# Mutating a minibinder against the HicA toxin

The target is a HicA toxin from a *Bradyrhizobium* toxin-antitoxin system: MHKQKKPAAELEEIVKQRIGAGDFKVTVHRNPETGWHATIYGRQPAEVHRCQIMAETVVAELCQHYDLAD

The starting design is a 78-residue minibinder: DDVVVVPIPPKVPGVTREARVEFRSGVTVVIRVERAPDADDPDAARVTVENPNIRPRRVVRDGGYVWAYFRERADADQ

Predicted starting complex, target first:
Amino acid sequence: MHKQKKPAAELEEIVKQRIGAGDFKVTVHRNPETGWHATIYGRQPAEVHRCQIMAETVVAELCQHYDLAD
Amino acid sequence: DDVVVVPIPPKVPGVTREARVEFRSGVTVVIRVERAPDADDPDAARVTVENPNIRPRRVVRDGGYVWAYFRERADADQ
Repeated sequence: MHKQKKPAAELEEIVKQRIGAGDFKVTVHRNPETGWHATIYGRQPAEVHRCQIMAETVVAELCQHYDLAD
Repeated sequence: DDVVVVPIPPKVPGVTREARVEFRSGVTVVIRVERAPDADDPDAARVTVENPNIRPRRVVRDGGYVWAYFRERADADQ
């Protein structure tokens, strides 16, 4: 499958939009086995945890179409 | 306090998960999580924080995730 390369900031914004509104931030980092992954941080532990679970599903889908540009 | 929730990686040799976060202070923290070699604990994980000026107030392993809690003023320990 052909994958488009996107900068980290763009992937972070896409993931944030897919999760929705909230007081959290998304950070994207290179991952050798899948290419990249997303991690959530913020001030509300339960919200951060819920968003992290959602992010894993979102990233699994996005990884089929996008790679992290370098 | 800020919290970072990092998934514990699958049982694949050499696989890690990372979080690179920038706090409001401008301080950056890199957290790495890898599966620890422990036959008796399938969820055992090794957690590394690479910024020597920053340490988490608490690290908890729960539900297949590492929960790392940080002070809002991460540079206050200097």

The site spans target strands carrying His29, His37, Thr39 and Tyr41, and a helical stretch carrying Pro45, Val48, His49, Gln52 and Glu56. The target's Glu33 and Arg43 sit in nearby loops. The binder meets this surface mainly through its strands 1, 2 and 6.

Every structure here, like every gain, loss or tie, is computed rather than measured. Each trial mutates the parent, meaning the best binder so far, and only an improvement is carried forward.

## Trial 1: Val5Leu, Val6Ile, Tyr65Gly

With leucine in place of Val5, isoleucine in place of Val6 and glycine in place of Tyr65, the binder ranks far worse than the start. No reliable pose emerges. Val5 and Tyr65 normally lie against the target helix, and glycine removes the tyrosine's hydrogen bond to target Glu56, though any of the mutations could contribute.

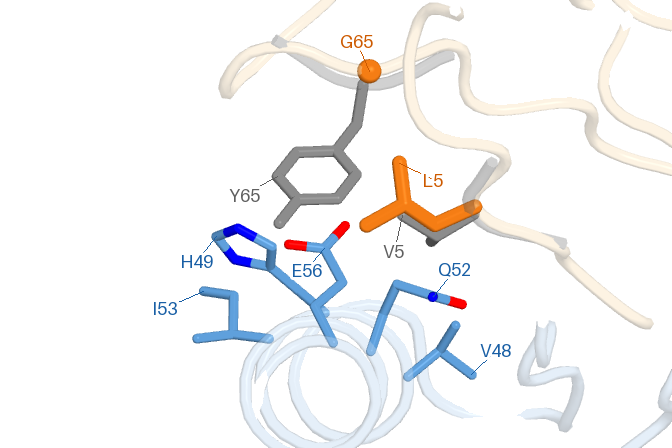
Val5Leu and Tyr65Gly near target His49, Gln52 and Glu56, with old side chains gray, new ones orange and target residues blue. Only one of the repeated predictions is pictured each time, with dashes for its possible hydrogen bonds; some don't hold up in repeat predictions, and the text doesn't count them.

## Trial 2: Val5Glu

Glutamate in place of Val5 is computed to be highly unfavorable. The strand 1 valine nestles against target Val48, His49 and Gln52, whereas the variant cannot be placed with confidence. Burying a charge there is probably costly.

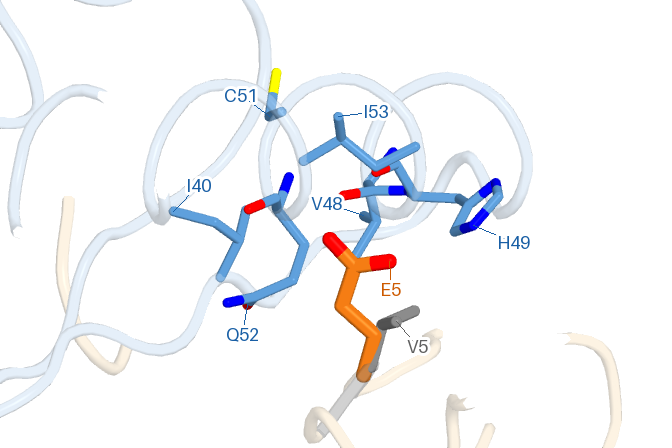
Val5Glu overlaid on the parent's pose, beside target Val48, His49 and Gln52.

## Trial 3: Val3Leu, Ala19Arg, Glu72Asp

Leucine in place of Val3, arginine in place of Ala19 and aspartate in place of Glu72 make a far poorer predicted binder. Its pose is uncertain. In the parent, Val3 meets target Pro45 and Val48, and Ala19 meets target Thr39, so either replacement might disturb the fit.

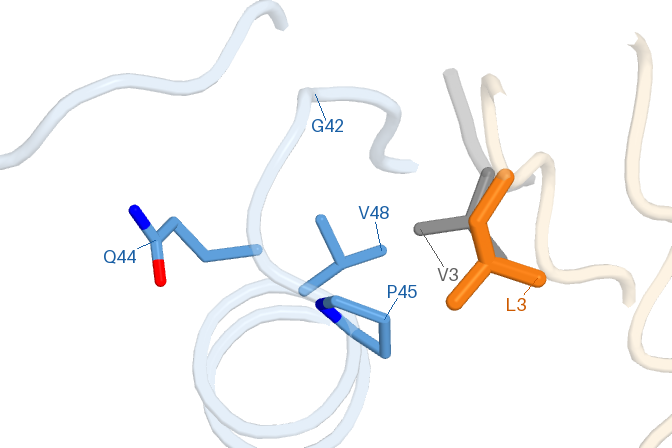
Val3Leu overlaid on the parent's pose, near target Pro45 and Val48.

## Trial 4: Arg20Asn

Asparagine in place of Arg20 ranks about level with the parent. Both residues rest against target His29 from strand 2, and an added backbone hydrogen bond to that histidine brings no evident benefit.

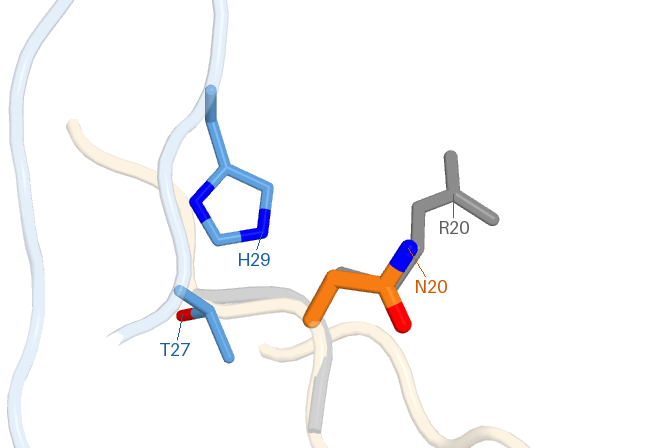
Arg20Asn beside target Thr27 and His29.

## Trial 5: Asp1Ser, Glu22Met, Asp62Arg

The variant with serine in place of Asp1, methionine in place of Glu22 and arginine in place of Asp62 scores above the parent and replaces it. The contacts do not explain why. Ser1 grazes target Arg43, Met22 grazes target Tyr41 where Glu22 has a backbone hydrogen bond, and position 62 makes no lasting contact. Elsewhere, binder Asp2 settles against target Gly42, while binder Glu72 loses its salt bridge to Arg43.

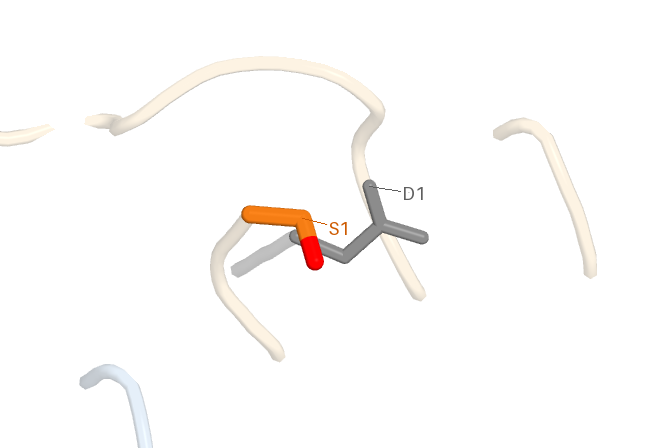
Asp1Ser, with no target residue near enough to draw.

## Trial 6: Val3Ile

Isoleucine in place of Val3 ranks far worse. The valine pairs its backbone with target Gly42 and fits against target Pro45 and Val48. One extra carbon leaves no dependable pose, suggesting that shape matters here as well as hydrophobicity.

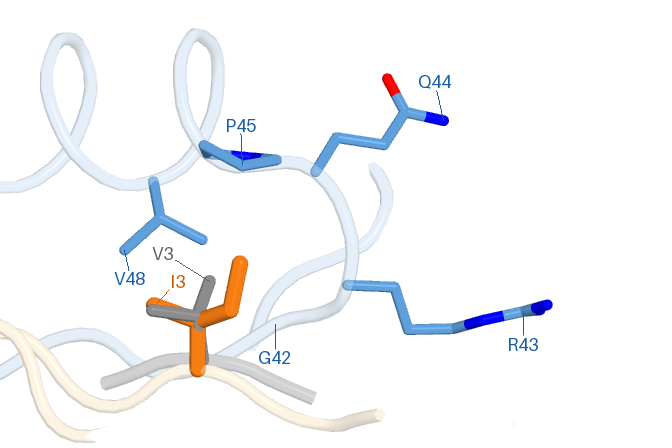
Val3Ile beside target Gly42, Pro45 and Val48.

## Trial 7: Asp2Leu

Leucine in place of Asp2 is computed to be favorable and is kept. The aspartate lies against target Gly42, while leucine only brushes Gly42 and Arg43. Shedding a charge on strand 1 may help, but the contacts offer no clear reason.

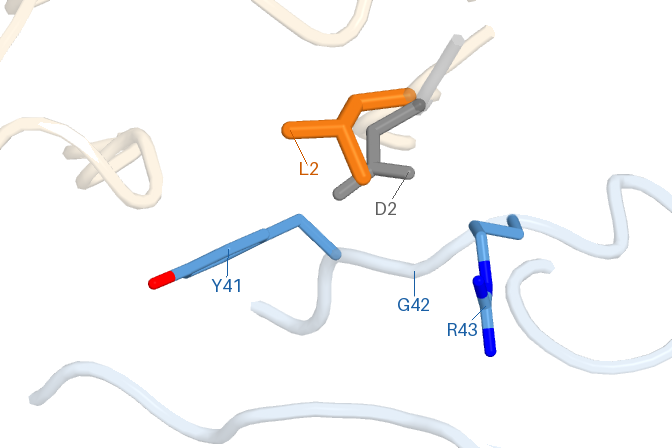
Asp2Leu near target Tyr41, Gly42 and Arg43.

## Trial 8: Trp67Phe

Phenylalanine in place of Trp67 gives a better predicted binder, which becomes the parent. On strand 6, tryptophan touches target Pro45 and His49, while phenylalanine keeps only His49. The smaller ring may sit more comfortably against the helix.

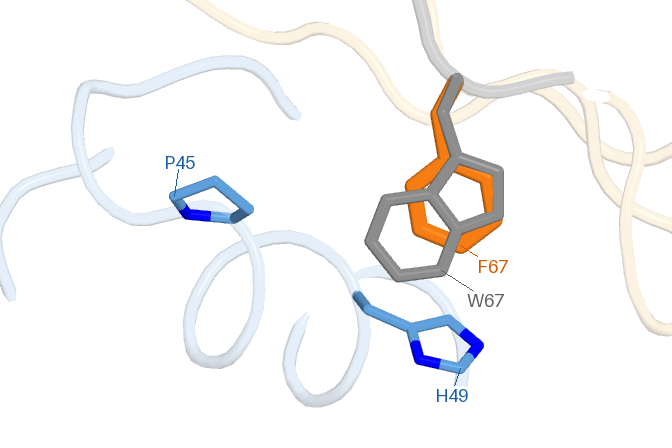
Trp67Phe beside target Pro45 and His49.

## Trial 9: Val3Tyr, Glu18Gln, Arg20His

Together, tyrosine in place of Val3, glutamine in place of Glu18 and histidine in place of Arg20 score below the parent. Tyr3 keeps the backbone pairing but trades target Val48 for Arg43. Position 18 loses a backbone hydrogen bond to target His37, and position 20 loses the current parent's salt bridge to target Glu12. These effects cannot be separated.

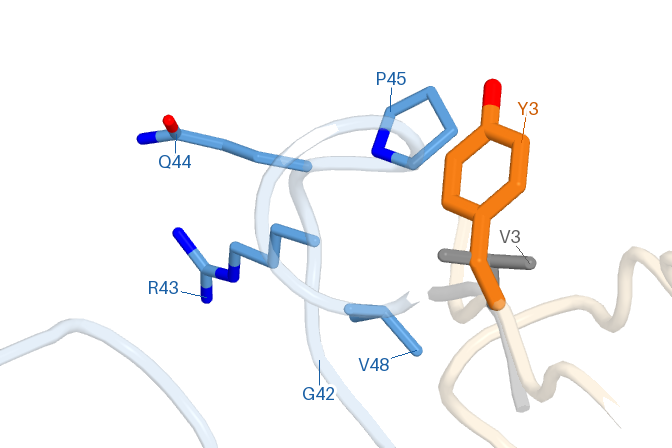
Val3Tyr among target Arg43, Pro45 and Val48.

## Trial 10: Leu2Phe, Glu18Ala, Phe67Leu

With phenylalanine in place of Leu2, alanine in place of Glu18 and leucine in place of Phe67, the design ranks far worse. The original residues touch target Gly42, His29 and His49 respectively. Without a trustworthy pose, the cause stays open.

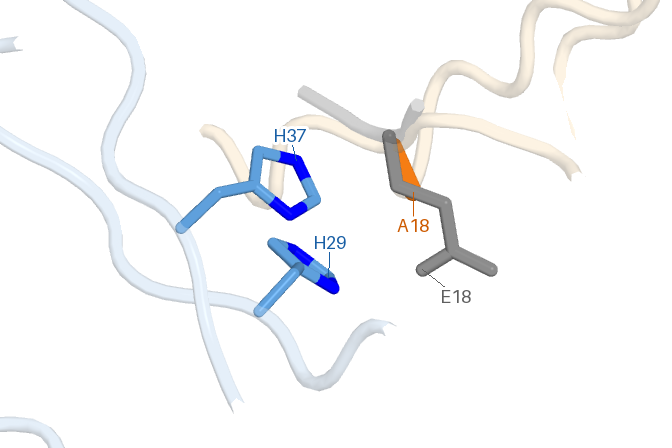
Glu18Ala near target His29 and His37.

## Trial 11: Arg20Lys

Lysine in place of Arg20 leaves the ranking essentially unchanged. It still touches target Thr27 but gives up His29 and the Glu12 salt bridge, which therefore looks dispensable.

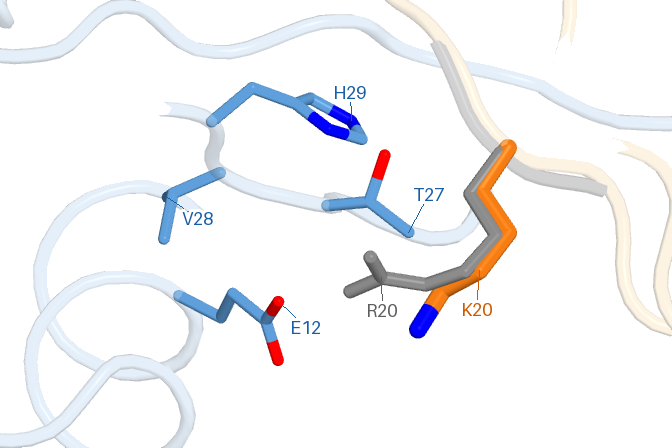
Arg20Lys with target Glu12, Thr27 and His29.

## Trial 12: Ser1Glu, Arg17His, Ala19Val

Combining glutamate in place of Ser1, histidine in place of Arg17 and valine in place of Ala19 is computed to be strongly unfavorable. Position 1 stays peripheral, and Val19 touches target His29 as well as Thr39. The shorter, mostly neutral histidine loses Arg17's salt bridge to target Glu33 and its contact with target His37, plausibly part of the cost.

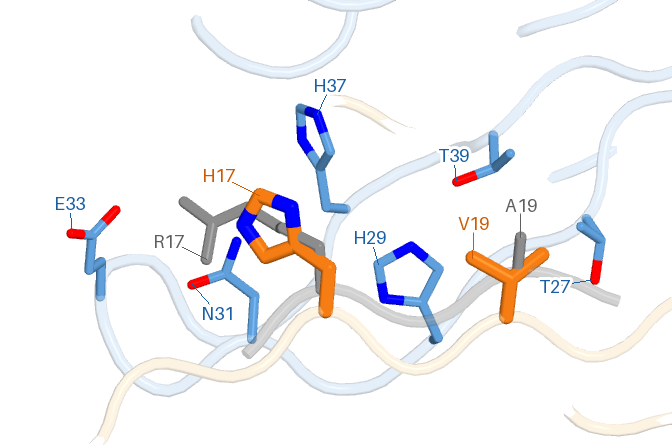
Ala19Val and Arg17His near target His29, Glu33, His37 and Thr39.

## Trial 13: Arg20Glu

Glutamate in place of Arg20 scores on a par with the parent. Like lysine, it retains only the contact with target Thr27. Charge seems to matter little here, even near target Glu12.

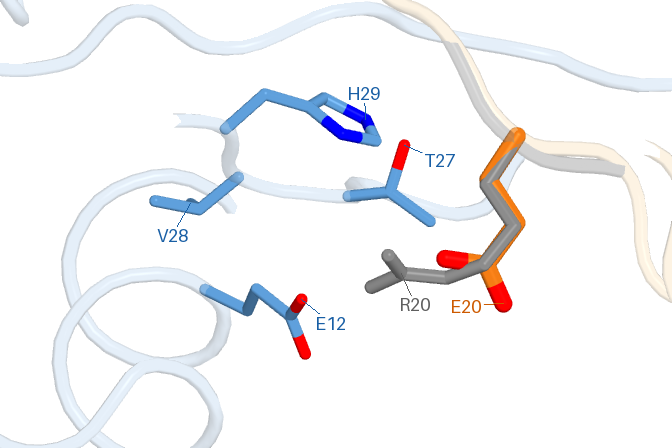
Arg20Glu with target Glu12, Thr27 and His29.

## Trial 14: Val4Trp, Val6Asn, Arg17Pro

Tryptophan in place of Val4, asparagine in place of Val6 and proline in place of Arg17 yield a far poorer predicted binder. No convincing pose is found. Tryptophan might crowd target Tyr41, where Val4 rests, while proline suits strands poorly and cannot form a salt bridge with target Glu33.

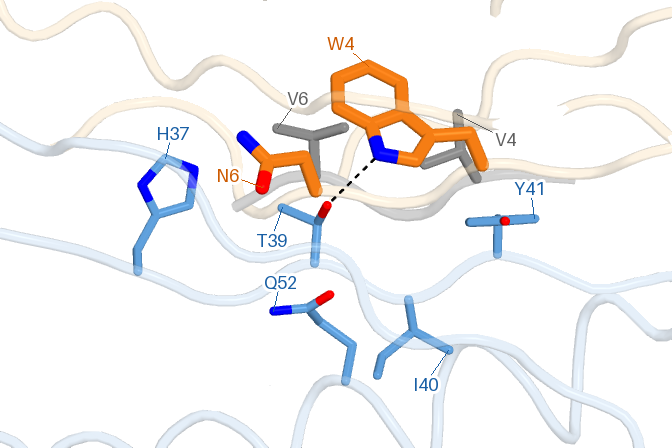
Val4Trp and Val6Asn near target Thr39, Ile40 and Tyr41.

## Trial 15: Ala19Tyr, Val21Met, Glu72Asp

A binder with tyrosine in place of Ala19, methionine in place of Val21 and aspartate in place of Glu72 scores far below the parent. Tyr19 only skims target His37 and Thr39, and position 21 moves from target Tyr41 to Thr27 and Thr39. New contacts form elsewhere, but binder Val5 loses its backbone pairing with target Ile40. Added bulk on strand 2 may shift the whole binder.

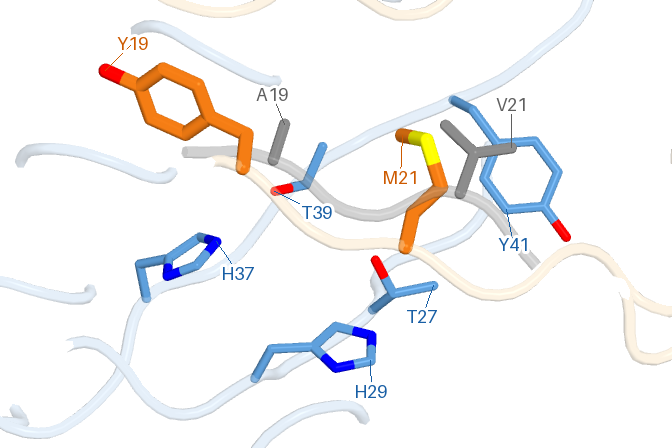
Val21Met and Ala19Tyr near target Thr27, Thr39 and Tyr41, with the parent overlaid on the new pose.

## Trial 16: Glu72Asp

Alone, aspartate in place of Glu72 is computed to be about neutral. This loop residue goes from simply touching target Arg43 to forming a salt bridge with it. The tie points to the accompanying mutations as the likely trouble in trials 3 and 15.

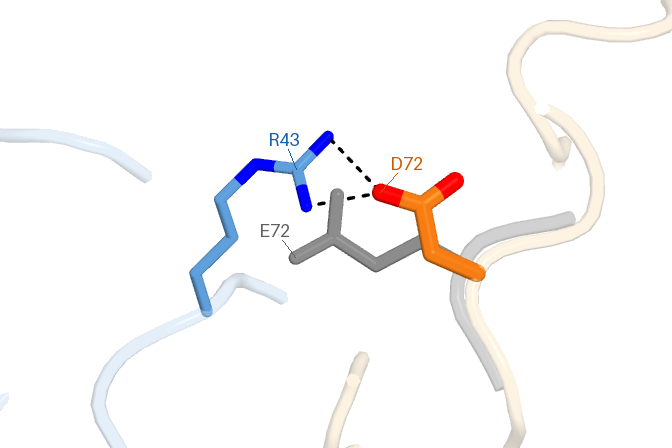
Glu72Asp beside target Arg43.

## Trial 17: Arg17Ser

Serine in place of Arg17 ranks worse. The short side chain loses both the salt bridge to target Glu33 and the contact with target His37. Backbone hydrogen bonds at binder Val5 and Glu18 also disappear, suggesting that arginine steadies the wider interface.

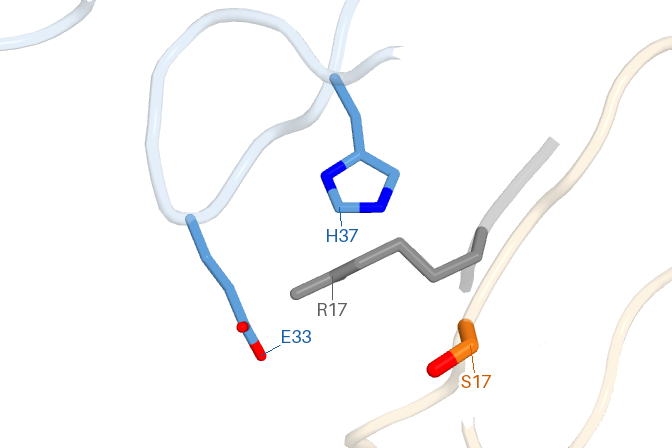
Arg17Ser near target Glu33 and His37.

## Trial 18: Val15Leu, Phe67Met, Glu72Met

Leucine in place of Val15, with methionine in place of both Phe67 and Glu72, makes a poorer predicted binder. Contacts at loop positions 15 and 72 hold, but position 67 swaps target His49 for Pro45, and strand 1 loses contacts with target Ile40, Val48 and Gln52. Removing the aromatic ring may contribute.

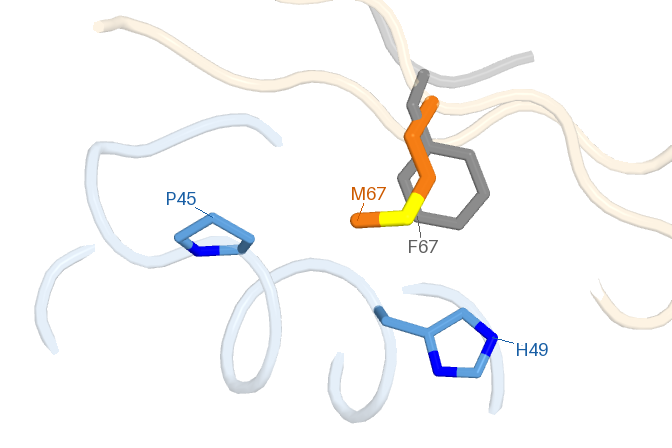
Phe67Met beside target Pro45 and His49.

## The final design

The best design comes from trial 8 and ranks far better than the start. It carries Asp1Ser, Asp2Leu, Glu22Met, Asp62Arg and Trp67Phe: SLVVVVPIPPKVPGVTREARVMFRSGVTVVIRVERAPDADDPDAARVTVENPNIRPRRVVRRGGYVFAYFRERADADQ

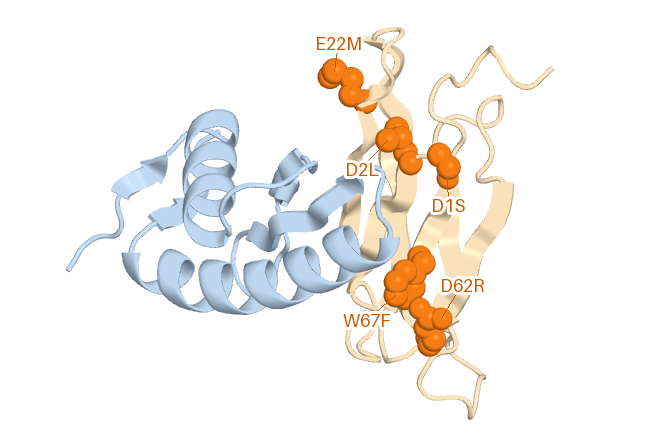
The final complex, with the target pale blue, the binder pale orange and side chains that differ from the start as orange spheres.

## What this target wants from a binder

The predictions favor a first strand that pairs its backbone with target Gly42 and Ile40, with compact valines at binder positions 3 and 5 against the helix. On strand 2, they favor a long, positive Arg17 reaching target Glu33. On strand 6, phenylalanine is preferred to tryptophan at position 67, against target His49.

Small residues at binder positions 19 and 21, and Tyr65 bonding to target Glu56, also look worth keeping, though they are only mutated in combinations. Leucine scores above aspartate at position 2, while position 20 tolerates positive, neutral or negative side chains, and position 72 accepts either acid.

The clearest changes to avoid, for predicted binding, are isoleucine at position 3, glutamate at position 5 and trimming Arg17 to serine.